User: The target is a beta-hydroxyacyl-ACP dehydratase from a Planctomycetota bacterium: MSNPFMAKAPLLDLASLDIENEALPRETIAHYLPQRFEFQLVGRVIHLDREKGLIAAYTDFNPEDWWAKGHFPGHPLVPGVLLTEAAAQVATLLWKELIPVEHRDKLIGFGGLDQVRFRGQVKPPQRVIFLAQVGRLGTRVSQFPTQALIGDRIVFEGTILGVSI

The starting minibinder, 77 residues long, is: GLDDLSDEEERRAFAFMYMTSIYTDLFRYLKENGASEKELDEFDDRFVDAMIKVEQGGFTEEALREFKEAMLAAVSR

A model of the two together, with the target as the first chain:
């Protein structure tokens, strides 16, 4: 029986995640994502299910990070835009793993963001789990629901659009 | 100058948000009205082609108006 008040459940069973698992090598992440240095936010991909179209990764946000001095002085809080960016990076990794290898180099990636909600503050130091799922894998546009979690609490959600040109 | 670059970045950012909002509303409309996967792919093709034209046009208000008209025409058939 479907409970209408349970619409915001995590995209996968968090108890099944092994934080020590490395489901995607660092070299593959660097090949798929153009972001470098401080803007490459993916710490580790810990789960990847290509048949169900699901990925889990974590990002560690630290009070020593470049953004923390300015956002906000004396009271560091992870900017919502960085939660969005990390979610987009995780969705891109899933997308690259699901499309045929011969098409991966020609994709331009991020096309937009829909239905974004921020559901709580993220105070460093904090590890955040990012989940992404295939919503639709279209020929030219793909949609990826995403969530960011601390424990079992969702702190961010939104749908990432991927575009091919 | 730097002001020119900032103005172009603002136009690009606004244009992508505007185009995405129109796309997602119309995609949802099509899906709720029974569009097949083939019809959704055809709509996606028109979106990408229209988006490229906005980029080629420099993200102007004219280009965005033409984008919206093209997208609305794409769902009217």

Where do they meet?

Reply: Two binder helices lie against the target's strands and nearby loops. The site includes an exposed stretch at target Gly111 to Asp114, hydrophobic Val141 and Leu161, and positively charged Arg136 and Arg140. All structures and binding effects here are computed, and none has been measured.

User: What does the binder swap p.Met17Asn do?

Reply: Met17, in the first helix, has no stable target contact. The variant is predicted to bind better and becomes the best design so far. Asn17 has no stable contact either, so the contacts leave the gain unexplained.

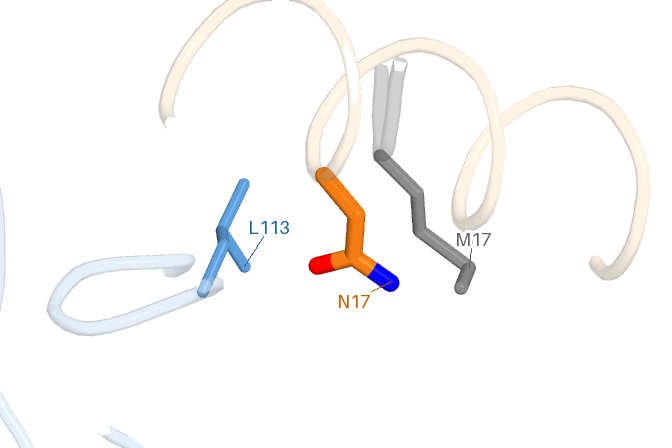
The p.Met17Asn swap, with the old side chain gray, the new one orange and target Leu113 blue. Only one of the repeated predictions is pictured each time, with dashes for its possible hydrogen bonds; only those that persist from model to model count as bonds in the text.

User: And p.Asp41His, in the second helix?

Reply: Asp41 forms a salt bridge with target Arg136 and hydrogen bonds to target Thr139's side chain and backbone. The swap is predicted to weaken binding. Histidine only grazes that region, probably because it lacks the negative carboxylate that serves both partners.

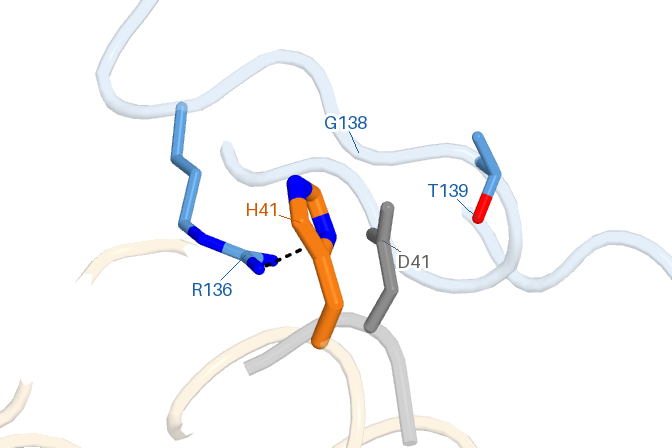
The p.Asp41His swap beside target Arg136, Gly138 and Thr139.

User: What about p.Ser21Ala/p.Phe27Tyr/p.Asp44Glu?

Reply: Ser21 has no regular partner, Phe27 rests against target Arg136, and Asp44 pairs with that arginine while touching target Val141. This variant is predicted to bind far worse. It has no reliable modeled placement, so contacts cannot show which swap is responsible.

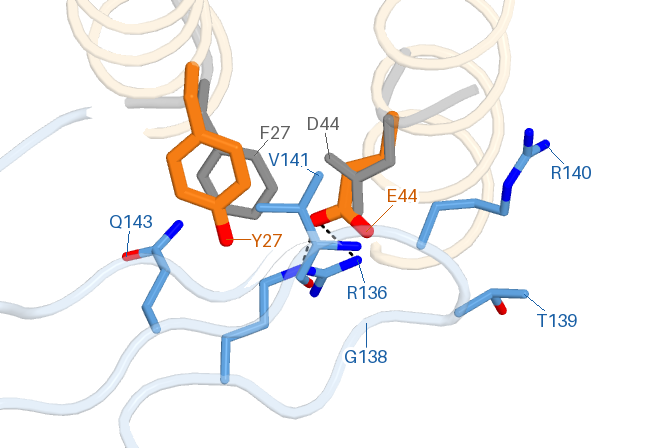
The p.Phe27Tyr/p.Asp44Glu swaps near target Arg136, Val141 and Gln143.

User: How does p.Val48Ala/p.Asp49Glu fare?

Reply: In the second helix, Val48 touches target Arg140 and Val163, and Asp49 forms a salt bridge with Arg140. The pair is expected to hurt. Alanine keeps only the Arg140 contact, and glutamate loses the bridge despite its matching charge, suggesting that side-chain length matters.

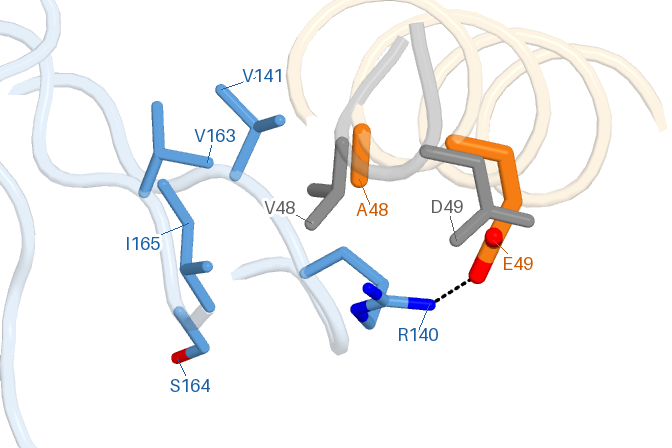
The p.Val48Ala/p.Asp49Glu swaps near target Arg140 and Val163.

User: And p.Gly1Ser/p.Leu5Ile, at the binder's amino end?

Reply: Neither original residue engages the target. Predicted binding is about the same, so the swaps are not kept. The new residues also find no partner.

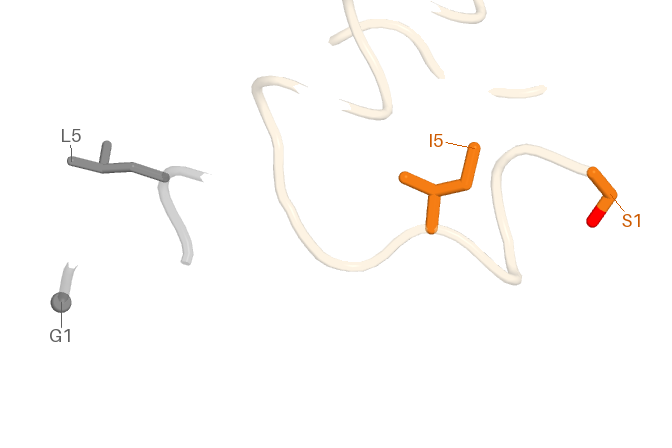
The p.Gly1Ser/p.Leu5Ile swaps, with the old binder overlaid on the new pose.

User: What happens with p.Asn17Thr/p.Phe27Val?

Reply: Asn17 has no lasting contact, while Phe27 lies against target Arg136. The variant is predicted to bind worse. Thr17 stays unengaged and Val27 just brushes target Gln143. Binder Tyr23 shifts its hydrogen bond from Gln143 to Arg136, which binder Leu40 now also touches, but this may not make up for the missing ring.

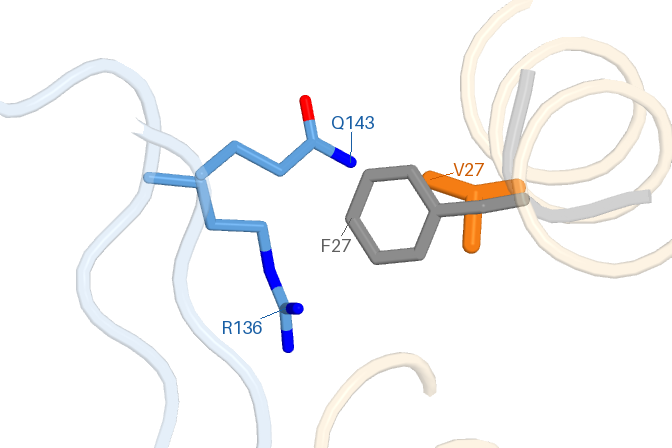
The p.Phe27Val swap with target Arg136 and Gln143.

User: What about p.Thr20Ala/p.Thr24Met, in the first helix?

Reply: Thr20 sits against target Leu161, and Thr24 hardly reaches target Asp114. Together the swaps are predicted to strengthen binding, and both carry forward. Ala20 fits against target Gly112 and Leu161, while Met24 spans Asp114, Gln143 and Leu161. Binder Phe16 now meets target Gly111, and binder Asn17 hydrogen bonds to the backbone of target Leu113. A small residue beside a long, flexible one plausibly seats the helix better, though neither swap is isolated.

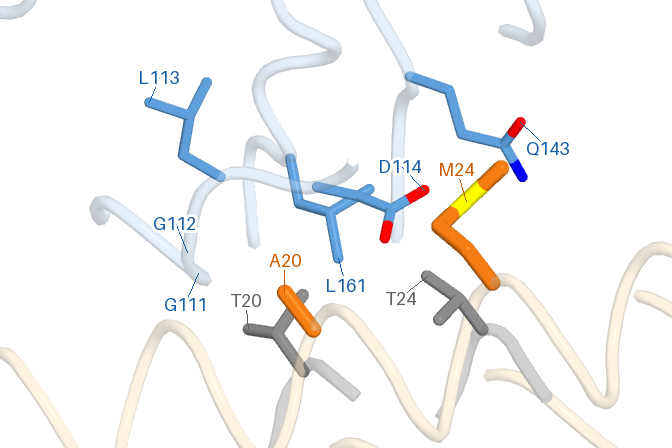
The p.Thr20Ala/p.Thr24Met swaps with target Gly112, Asp114, Gln143 and Leu161.

User: And p.Ser21Phe/p.Phe27Tyr?

Reply: Ser21 now grazes target Asp114, and Phe27 contacts target Arg136 and Gln143. These swaps are expected to hurt. Both new residues keep those contacts, and binder Asp41 adds packing against target Thr139, so the contacts offer no clear cause.

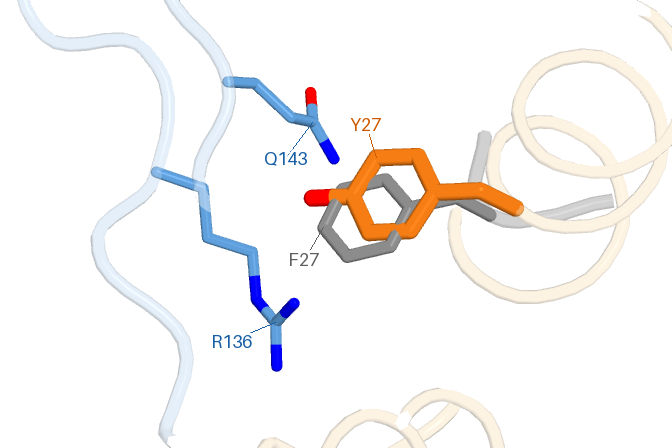
The p.Phe27Tyr swap beside target Arg136 and Gln143.

User: What does p.Ala20Val/p.Leu40Lys/p.Val48Ile do?

Reply: Ala20 touches target Gly112 and Leu161, Leu40 skims target Arg136, and Val48 meets target Arg140 and Val163. The combination is predicted to weaken binding. Val20 keeps its partners and Ile48 adds target Val141, but Lys40 puts positive charge beside Arg136. The binder also loses Phe16's contact with Gly111, Asn17's hydrogen bond and Met24's contact with Leu161. Charge repulsion and extra bulk at position 20 could both contribute.

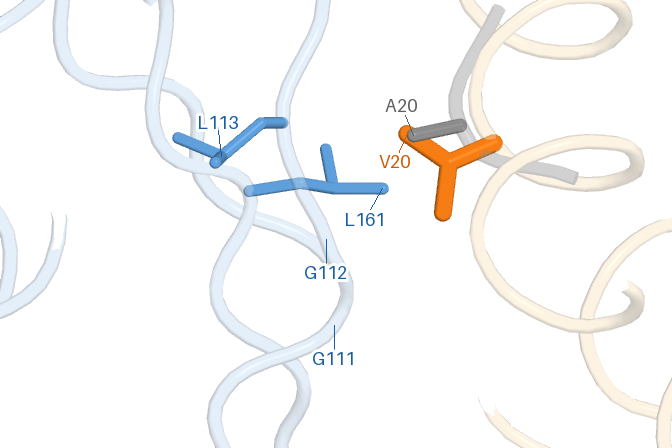
The p.Ala20Val swap near target Gly111, Gly112, Leu113 and Leu161.

User: How about p.Ser21His/p.Met24His/p.Asp49Trp?

Reply: Ser21 lightly touches target Asp114, Met24 covers target Asp114, Gln143 and Leu161, and Asp49 pairs with target Arg140. This variant is predicted to bind much worse. His21 remains peripheral, His24 trades Gln143 for target Thr159, and Trp49 has no stable partner. Binder Asn17 loses its hydrogen bond and Ala20 its Leu161 contact. Disturbing both helices at once may explain the large drop.

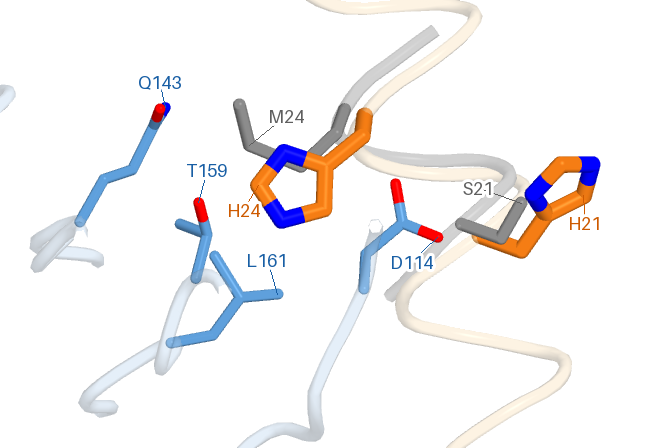
The p.Ser21His/p.Met24His swaps with target Asp114, Gln143, Thr159 and Leu161.

User: And p.Phe16Gln/p.Arg28Lys/p.Ala74Glu?

Reply: Phe16 rests on target Gly111. Arg28 forms a salt bridge with target Asp114 and a hydrogen bond with target Gln115, while Ala74, in the third helix, has no target partner. The set is expected to help and joins the best design so far. Gln16 lies against target Phe110 and hydrogen bonds to its backbone, whereas Lys28 and Glu74 make no stable contact. The new bond may outweigh the loss of arginine's interactions, but the three effects cannot be separated.

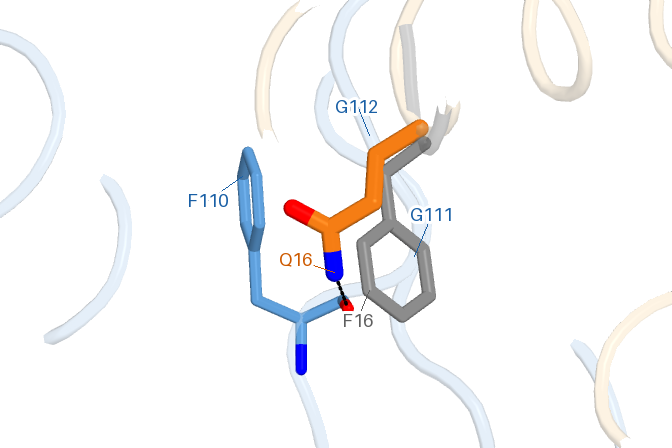
The p.Phe16Gln swap beside target Phe110, Gly111 and Gly112.

User: What follows from p.Gln16Met/p.Asp49Gln?

Reply: Gln16 bonds to the backbone of target Phe110, and Asp49 pairs with target Arg140. Replacing them is predicted to weaken binding. Met16 touches target Gly111 without a hydrogen bond, and neutral Gln49 disengages. Either missing polar interaction could account for it.

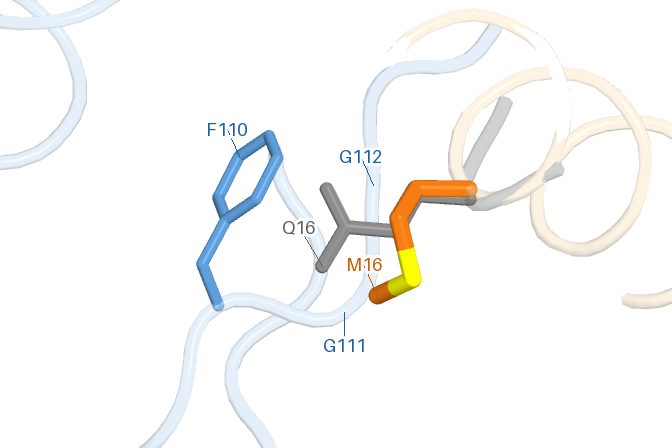
The p.Gln16Met swap near target Phe110, Gly111 and Gly112.

User: What about p.Asp44Leu alone?

Reply: Asp44 bridges to target Arg136 and touches target Val141. The swap is expected to hurt greatly, and no dependable bound arrangement emerges. Leucine is roughly similar in size but uncharged, which suggests that the salt bridge matters more than hydrophobic contact here.

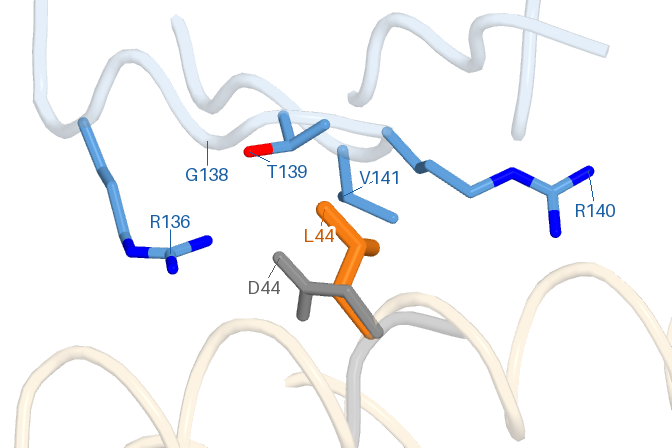
The p.Asp44Leu variant overlaid on the earlier design's pose, near target Arg136 and Val141.

User: And p.Glu10Ala/p.Ala50Asn/p.Met51Gln?

Reply: Of these, only Met51 in the second helix engages the target, at Val163. The variant is predicted to bind worse. Gln51 merely skims target Gly111 and Val163, and the other two remain unengaged. A polar amide probably suits this hydrophobic spot less well, though the accompanying swaps may contribute.

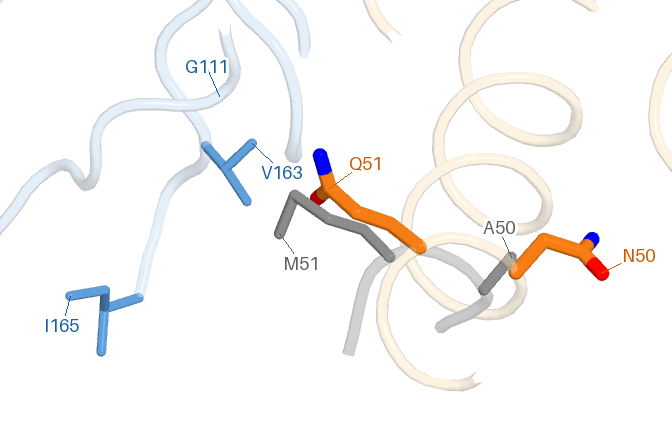
The p.Ala50Asn/p.Met51Gln swaps with target Gly111, Val163 and Ile165.

User: What does p.Phe59Tyr do?

Reply: Phe59 sits in a binder loop away from the target. Predicted binding is essentially unchanged, and the swap is not kept. Tyrosine's added hydroxyl finds no target partner.

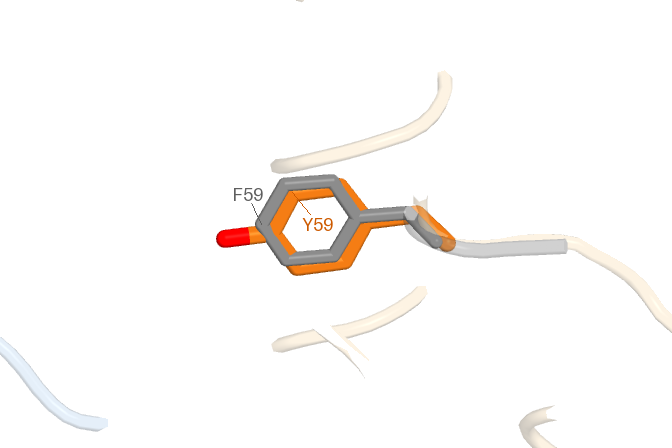
The p.Phe59Tyr swap, with no target residue close enough to draw.

User: Which design is best overall?

Reply: The one carrying p.Phe16Gln/p.Met17Asn/p.Thr20Ala/p.Thr24Met/p.Arg28Lys/p.Ala74Glu, which is predicted to bind far better than the start.

Its sequence is: GLDDLSDEEERRAFAQNYMASIYMDLFKYLKENGASEKELDEFDDRFVDAMIKVEQGGFTEEALREFKEAMLAEVSR

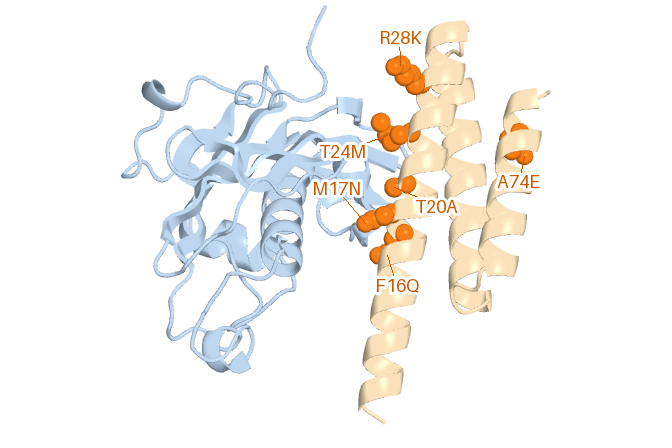
The final complex, with the target pale blue, the binder pale orange and side chains that differ from the start as orange spheres.

User: What does this target want from a binder?

Reply: On the binder's first helix, the predictions favor amides at positions 16 and 17 that hydrogen bond to the target backbone at Phe110 and Leu113. They also favor small Ala20 against target Gly112, long Met24 reaching target Gln143 and Leu161, and the Phe27 ring against target Arg136.

On the second helix, they favor acids facing the target's arginines: Glu37, Asp41 and Asp44 for Arg136, and Asp45 and Asp49 for Arg140. Binder Tyr23, Phe47 and Met51 cover the target's hydrophobic Val141, Leu161 and Val163, while binder Val48 rests against Arg140. Among these contacts, Asp41 and Asp44 have the clearest support from single swaps. Most other preferences are inferred from combined swaps or from contacts alone.

The predictions argue against removing or lengthening the aspartates, placing positive charge beside target Arg136, enlarging Ala20, shrinking Phe27 or making Met51 polar.